# Side-chain replacements in an antibody Fv against ZapC

The target was the cell division protein ZapC from Idiomarina loihiensis.

Target sequence: MESESHWLWLFNTESGKLSVKLSDTDVFDTPYKPSQLVNIHFNEQMMDIEDATTFQIVSETLEAYPADKMPCAPQNAALNATAWCRFGRPQMPQSWHFQKSDISEWPLERRLCELNSGFDQGLFLILDTDDEFATCLLLSEGMQLSAIKSLRQYHVIKVTLNRLLPATVDLALSAQSNWGQQLA

Starting Fv, with VH and VL each numbered sequentially: VH: QVQLVQSGAEVKKPGASVKLSCKASGYTFTEYYINWVRQAPGKGLEWIAGIKPSRGYTYYNEKFQGRATLTADKSTSTAYMQLSSLRSEDTAVYFCARDTPRYFMRGWFDYWGQGTTVTVSS VL: DIVMTQSPSSLSASVGDRVTITCQASQGISSSVAWYQQKPGKAPKALIYSASTLYSGVPDRFTGSGSGTDFTLTISSLQPEDFADYFCQQHDSYPYTFGGGTKVEIK

The predicted pose of the binder on its target:
């Protein structure tokens, strides 16, 4: 509760990217440049209660998985997710990069998904859904989208729901309870 | 200021249907979910279903599936819930409530209608 | 369905008392808990969401805490207007579910 309330949003003068000052000596860089962001007219800005809430929920969600099943540190993913939820510019869908699935609806509690470009399959954190789209943050270290295009870790892409696949980590856990057969 | 105004009390016989309304004002109707929650006399709260008015997308509590139908009229900023095959245990106060669109905070209700009492008796 | 077990079901207290109400979820729900106040014949009013975030306009004598499965609502100094029913609610997953309620009565 207390630690997140002391963190500050700023822009790193060397990289020009959105960053979080965690302490006097510790600054976390997001991969996001000002061109990807909105509402960024500040030098330093305290994280607010909604930022702290987002960070806590994403951290808890990812920490529920075995560490060896996750391609990232939960804290790093949570900081980037919080940054995008707060400042991310609304995106146009880019579903054409990904193969279609049989999914037409997505349960609220399912926070992870995978997307398949035909070249690669990546693990994503869902940052938002509605009845048509999902906004997805890449957790995998990178993902090839085409012969010449790739998506880097923590970058965000928006897709229609019929591109979402159940995450492999969720299918493995569900196999102990037969859930994987019902979701596949 | 946000306001949800619900239709008046209803008295119904078992087997009938009821259609309740919830008129929203003071915000952009299509940007927020509208949920329906009921409270039987002397009992707790029970979530029934929700709707996003923009395209009429709905989620239902499995217990009410097949009996509850949510619709919305964007031109009048009004959400509706129809509950069919009424039974005496459906006697309750029915509330509509607004739900935030923010994904990680979704599912809690910041503004509530005044409630509509539905009484089912023979 | 996630069961929310709320306790106590009722309590008697005096103005100025510190009141504590608890809620336990049947499985981990992170911090996705809201608290509501309901007076007789009235709709619920939101007090807290996401376990500890105070809703706008709610007095700071109300505090929420907890994560995972165990959650607490505390009223630091009970006021006359605080005599009401209180409910917890999980907003982690469908169906949304409520605790059984706690009636706070004047002693």
């Amino acid at each position: 509760m207390e630690s997140e309330s002391h963190w500050l949003w700023l822009f790193n003068t060397e990289s020009g990217k959105l960053s979080v000052k965690l302490s006097d000596t510790d600054v976390f860089d997001t991969p996001y440049k000002p061109s990807q962001l909105v509402n960024i007219h500040f030098n330093e800005q305290m994280m607010d209660i909604e930022d702290a809430t987002t960070f806590q929920i994403v951290s808890e969600t990812l920490e529920a998985y075995p560490a060896d099943k996750m391609p990232c540190a939960p804290q790093n993913a949570a900081l980037n997710a919080t940054a995008w939820c707060r400042f991310g510019r609304p995106q146009m869908p880019q579903s054409w990069h990904f193969q279609k699935s049989d999914i037409s609806e997505w349960p609220l509690e399912r926070r992870l998904c995978e997307l398949n470009s035909g070249f690669d399959q990546g693990l994503f954190l869902i940052l938002d859904t509605d009845d048509e789209f999902a906004t997805c943050l890449l957790l995998s270290e990178g993902m090839q989208l085409s012969a010449i295009k790739s998506l880097r870790q923590y970058h965000v892409i928006k897709v229609t729901l019929n591109r979402l696949l159940p995450a492999t980590v969720d299918l493995a856990l569900s196999a102990q309870s037969n859930w994987g057969q019902q979701l596949a | 200021q946000v306001q949800l105004v619900q239709s008046g009390a209803e008295v119904k016989k078992p087997g009938a249907s009821v259609k309740l309304s919830c008129k929203a004002s003071g915000y952009t109707f299509t940007e927020y979910y509208i949920n329906w929650v009921r409270q039987a006399p002397g009992k707790g709260l029970e979530w029934i279903a929700g709707i996003k008015p923009s395209r009429g997308y709905t989620y239902y509590n499995e217990k009410f599936q097949g009996r509850a139908t949510l619709t919305a009229d964007k031109s009048t900023s009004t959400a509706y819930m129809q509950l069919s095959s009424l039974r005496s245990e459906d006697t309750a106060v029915y509330f509509c409530a607004r739900d935030t669109p923010r994904y990680f905070m979704r599912g809690w209700f910041d503004y509530w209608g005044q409630g509509t009492t539905v009484t089912v008796s023979s | 369905d996630i069961v929310m077990t709320q306790s106590p079901s009722s309590l008697s207290a005096s103005v100025g008392d510190r009141v504590t109400i608890t809620c336990q979820a049947s499985q981990g729900i992170s911090s996705s808990v809201a608290w509501y106040q309901q007076k007789p014949g009235k709709a619920p009013k939101a007090l807290i969401y996401s376990a500890s975030t105070l809703y706008s306009g709610v007095p700071d004598r109300f505090t929420g805490s907890g994560s995972g499965t165990d959650f607490t609502l505390t009223i630091s100094s009970l006021q006359p207007e605080d005599f009401a029913d209180y409910f917890c609610q999980q907003h982690d997953s469908y169906p949304y579910t409520f605790g059984g309620g706690t009636k706070v009565e004047i002693k």

All structures and binding outcomes described here were predicted by a computer model, not measured.

## 1. VH Y103->H

In the starting design, the first parent, VH Y103 of CDR-H3 lay against ZapC L108, R111, I126, L127 and D128 and hydrogen-bonded to the backbone of L108. With histidine there, the design ranked far worse, and tyrosine was kept.

The model could no longer place the antibody with confidence. Histidine is smaller and more polar, and probably could neither cover the same surface nor reach that backbone.

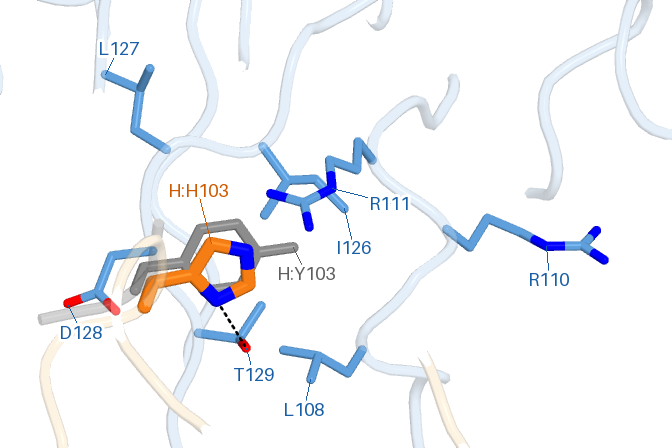
VH Y103->H near ZapC L108, R111 and I126 to T129, with the old side chain gray, the new one orange and target residues blue. The close-ups each come from a single predicted structure, whose polar contacts are dashed; the text follows the consensus of the predictions, so the two can differ.

## 2. VL D92->S

VL D92, in CDR-L3, formed a salt bridge with ZapC R111. The serine variant ranked about level with the parent and was not carried forward.

Serine only grazed ZapC L108 and E109. Elsewhere, VL S30 gained a hydrogen bond to ZapC E60, while VL T53 lost contact with ZapC I49. The salt bridge seemed dispensable, perhaps because pairing two charges barely repays the cost of stripping away their water.

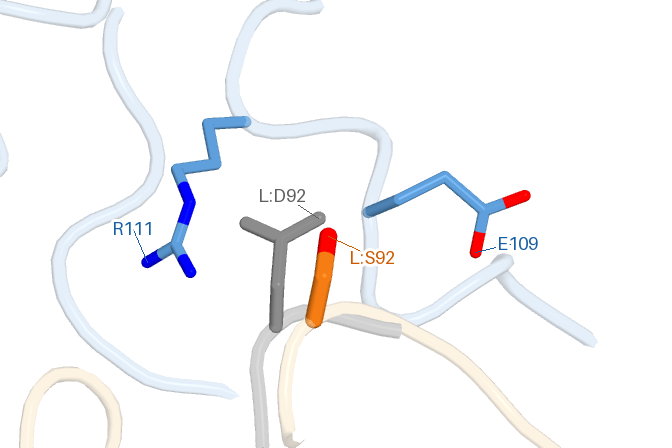
VL D92->S beside ZapC E109 and R111.

## 3. VL S31->F

The hydroxyl of VL S31, in CDR-L1, gave this position a polar character, and the residue hydrogen-bonded to ZapC Q56. Phenylalanine made the antibody much less likely to bind, by the model, so the parent stood.

No reliable pose emerged. A phenyl ring cannot stand in for a hydroxyl, and it may have been too bulky for this polar spot on the target's helix.

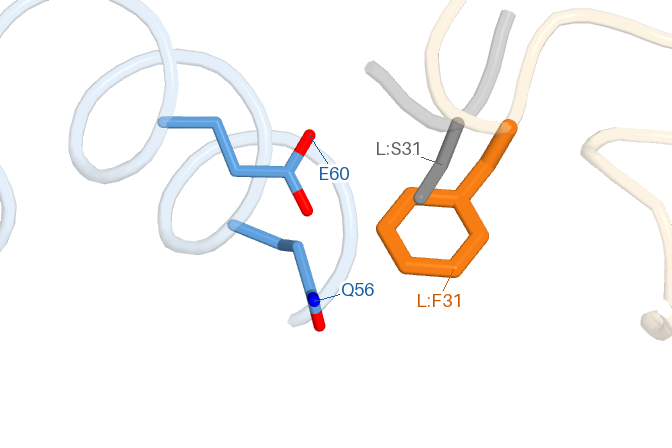
VL S31->F with ZapC Q56 and E60.

## 4. VL D92->N

This step exchanged the aspartate paired with ZapC R111 for its neutral amide counterpart. The variant ranked better and became the parent.

VL N92 made only glancing contact with ZapC L108, E109 and R111, so new contacts did not explain the gain. Removing a negative charge near E109 may have helped, but serine had removed it too without benefit. Asparagine's shape or its effect on the loop may also have mattered.

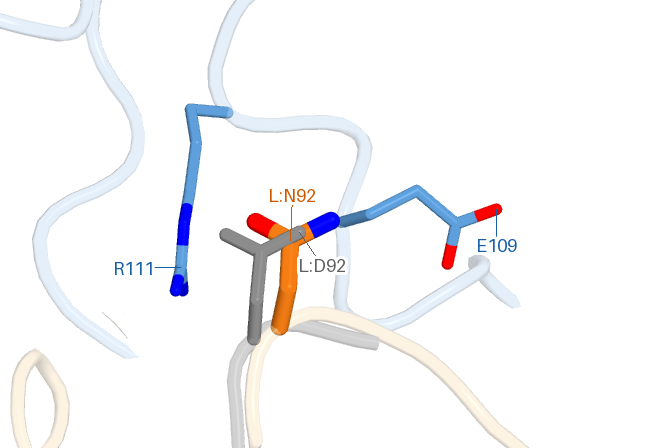
VL D92->N beside ZapC E109 and R111.

## 5. VH F104->V

VH F104, in CDR-H3, sat in a largely hydrophobic pocket formed by ZapC T54, I57, V58, C85, R111 and L127. The valine variant was expected to be a far weaker binder and was dropped.

The model found no trustworthy arrangement of the complex. Valine is hydrophobic but short, which suggested that the pocket needed a side chain large enough to fill it.

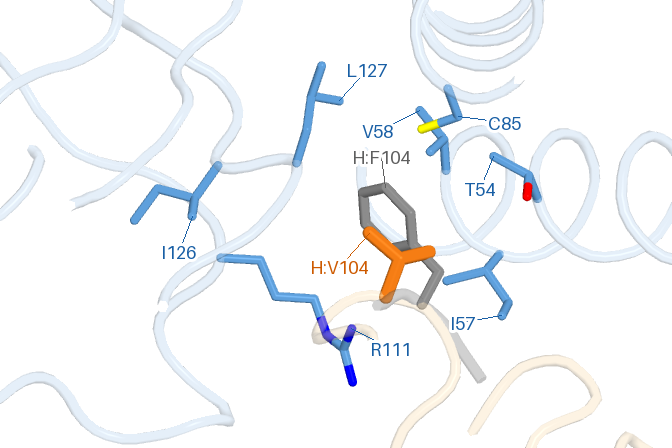
VH F104->V among ZapC T54, I57, V58, C85 and L127.

## 6. VH M105->L

The next residue in CDR-H3, VH M105, rested on ZapC E50 and T53. Leucine ranked far better and joined VL N92 in the parent.

VH L105 touched the same two residues, and VH R55 gained a salt bridge with ZapC D131. Leucine has fewer rotatable bonds than methionine and may have settled against the helix at a lower entropic cost. The contacts alone hardly accounted for so large a gain.

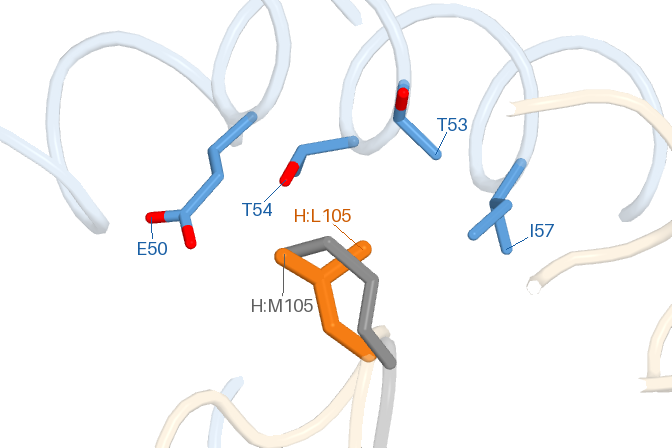
VH M105->L against ZapC E50, T53, T54 and I57.

## 7. VL S32->Q

VL S32, in CDR-L1, just brushed ZapC R111. Glutamine left the ranking essentially unchanged, and the parent was retained.

The longer side chain skimmed ZapC I57 and R111 without settling on either. Two contacts appeared elsewhere, a salt bridge from VH R102 to ZapC D48 and packing of VL Q27 against ZapC W179, with no net benefit. Extra reach alone was apparently insufficient.

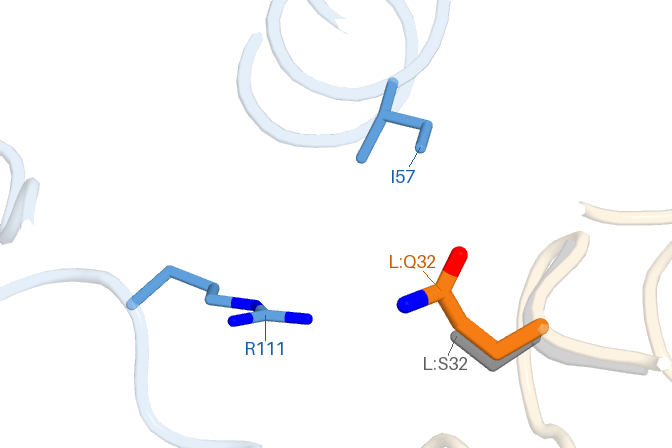
VL S32->Q near ZapC I57 and R111.

## 8. VL S32->Y

The same serine, at the fringe of ZapC R111, was next replaced by tyrosine. By the model, this design was more likely to bind, and it became the parent.

VL Y32 packed against both ZapC I57 and R111, while VH F104 gave up its contact with R111. A rigid, flat ring can lie against aliphatic side chains and arginine alike, which probably supplied what flexible glutamine had not.

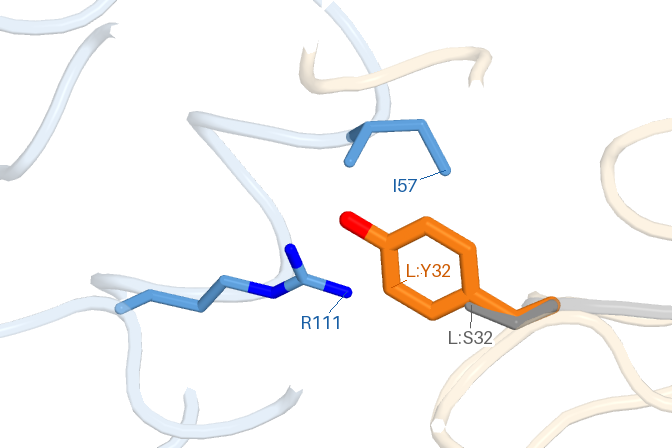
VL S32->Y near ZapC I57 and R111.

## 9. VH F104->N / VL S50->Y

In this parent, VH F104 contacted ZapC T54, I57, V58, C85, L125 and L127, and VL S50 of CDR-L2 touched I57. The double replacement ranked far worse, and neither part was kept.

VH N104 made only faint contacts. VL Y50 stayed on ZapC I57 and hydrogen-bonded to E60, but VL S31 lost its own bond to E60, and VH Y103 lost its hold on ZapC R111. A small polar residue in the hydrophobic pocket was the likeliest cause, although the two replacements were not tested separately.

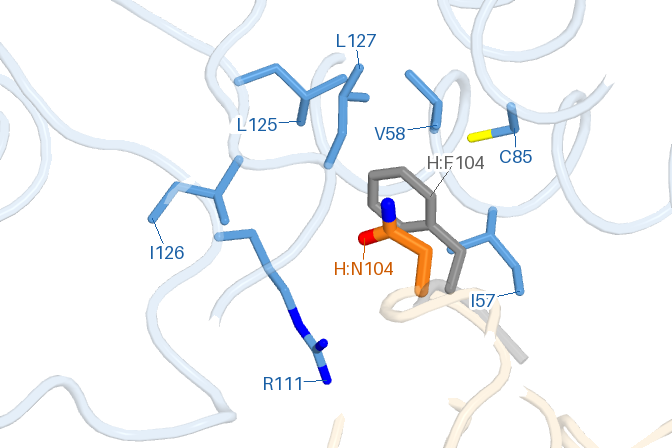
VH F104->N among ZapC I57, V58, C85, L125 and L127.

## 10. VH F104->M / VH L105->Y

Two neighbours changed together: VH F104 in the pocket and VH L105 on ZapC E50 and T53. The model expected a much weaker binder, so the parent remained.

VH M104 reached only ZapC I57 and L127, and VH Y105 only T53. VH Y103 traded its hydrogen bonds to ZapC L108 and R111 for one to T129. Methionine may have underfilled the pocket, tyrosine may have displaced the loop, or both.

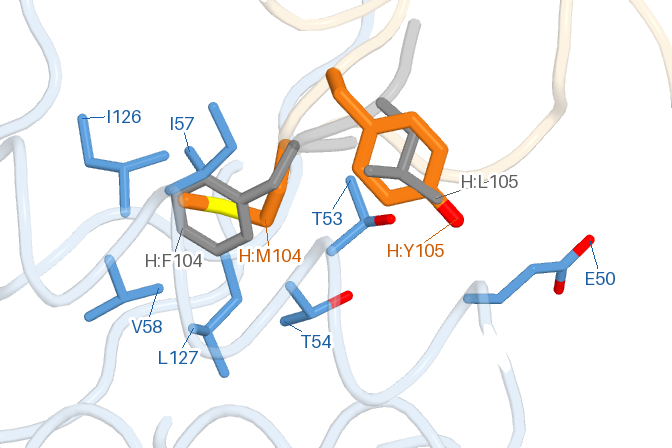
VH F104->M / VH L105->Y with ZapC E50, T53, I57 and L127.

## 11. VH F104->E / VL S93->K

Charged residues replaced the pocket's VH F104 and CDR-L3's VL S93, which lay against ZapC E109. Binding became far less likely, by the model, and the pair was discarded.

The predicted complex was too uncertain for its contacts to be read. Burying a carboxylate among hydrophobic residues is costly and plausibly did the harm, though a contribution from the lysine could not be excluded.

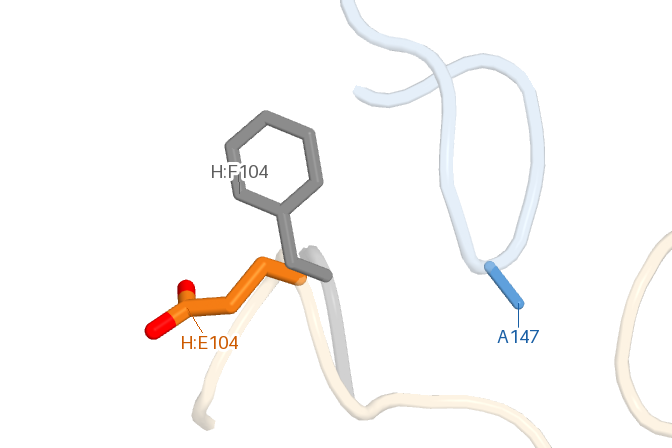
VH F104->E, with the parent laid onto the new pose and ZapC A147 drawn.

## 12. VH G50->R / VH F104->W

VH G50, in CDR-H2, had no consistent contact with the target, while VH F104 occupied the pocket around ZapC I57, V58 and L127. Together the replacements ranked better, and both entered the parent.

VH R50 formed a salt bridge with ZapC D131, as VH R55 lost its bridges to D130 and D131. VH W104 packed against ZapC I57, V58, T61, R111, L125 and L127 and hydrogen-bonded to the backbone of I126. New hydrogen bonds also linked VH Y57 to ZapC E132 and VH R106 to the backbone of ZapC T129. Tryptophan offers a broad aromatic surface plus an NH donor, which probably suited a pocket bordered by a strand, but this step alone could not apportion the credit.

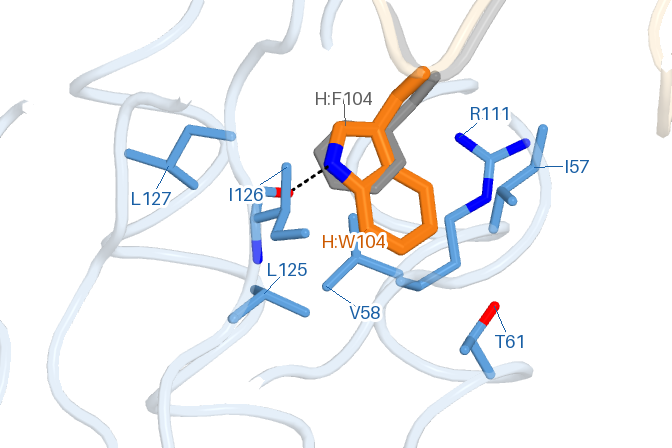
VH F104->W among ZapC I57, V58, T61, R111 and L125 to L127.

## 13. VH R50->N

Asparagine replaced the arginine that bridged to ZapC D131. The variant and its parent ranked about equally, and VH R50 stayed.

VH N50 had no lasting target contact, although VH Y57, R102 and Y103 each picked up an interaction. Since the salt bridge could be spared, tryptophan seemed the likelier source of the previous gain.

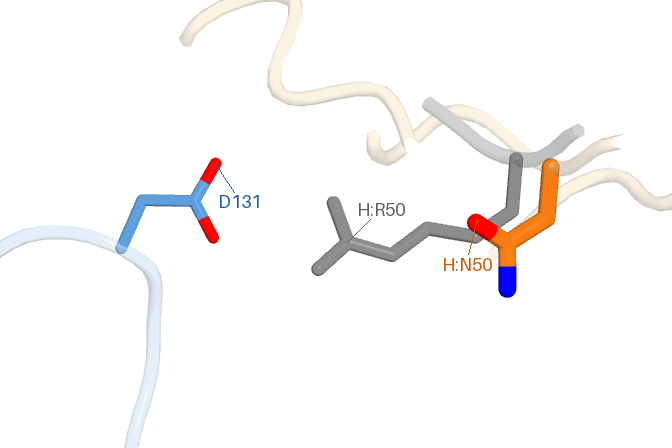
VH R50->N near ZapC D131.

## 14. VH T58->Y

VH T58, in CDR-H2, had marginal contact with ZapC D131. With tyrosine, the antibody was expected to bind about as well as before, and the replacement was not adopted.

VH Y58 hydrogen-bonded to D131 through its own backbone, which requires no particular side chain. VH Y57 gained contact with ZapC D130, while VL S31 lost its bond to ZapC E60. The new ring itself appeared to add little.

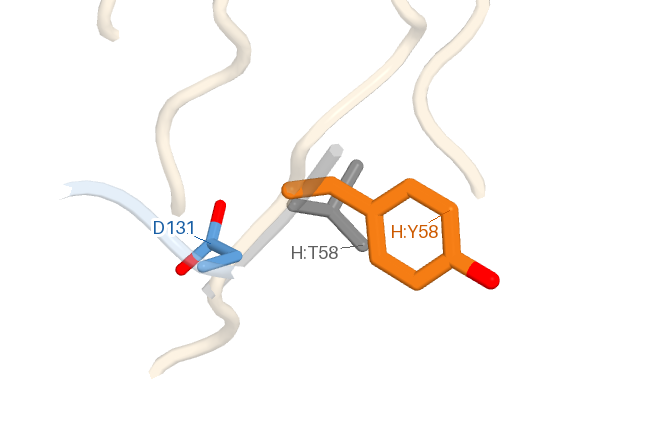
VH T58->Y near ZapC D131.

## The final design and what ZapC wants from a binder

The best design was that of step 12, carrying VH G50->R / VH F104->W / VH M105->L / VL S32->Y / VL D92->N. It ranked far better than the start, and its interface was predicted with confidence.

Final sequences: VH: QVQLVQSGAEVKKPGASVKLSCKASGYTFTEYYINWVRQAPGKGLEWIARIKPSRGYTYYNEKFQGRATLTADKSTSTAYMQLSSLRSEDTAVYFCARDTPRYWLRGWFDYWGQGTTVTVSS VL: DIVMTQSPSSLSASVGDRVTITCQASQGISSYVAWYQQKPGKAPKALIYSASTLYSGVPDRFTGSGSGTDFTLTISSLQPEDFADYFCQQHNSYPYTFGGGTKVEIK

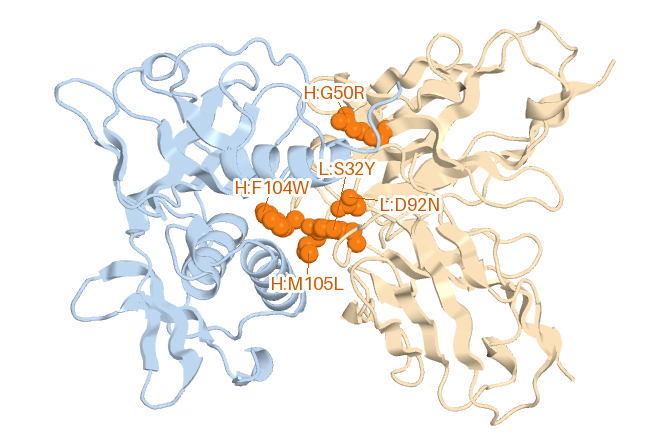
The final complex, with ZapC pale blue, the Fv pale orange and side chains that differ from the start as orange spheres.

The predictions favored an interface centred on CDR-H3. It had tyrosine at VH 103 spanning ZapC L108, R111 and the strand at I126 to D128, a large aromatic at VH 104 in the pocket lined by I57, V58 and L127, and leucine rather than methionine at VH 105 against the helix. In VL, they favored tyrosine at 32 over ZapC I57 and R111, asparagine at 92 and a small polar residue at 31.

Around this core, VH R50, R55, R102 and R106 paired with acidic ZapC residues, and VL Y94 and Y96 covered ZapC L108. The two salt bridges tested directly, from VL 92 and VH 50, were both dispensable, so close packing appeared to matter more than an added charge pair. The choices to avoid, by the model, were histidine at VH 103, phenylalanine at VL 31 and loss of the aromatic ring at VH 104, which accompanied a far worse ranking whether it came alone or with a second replacement.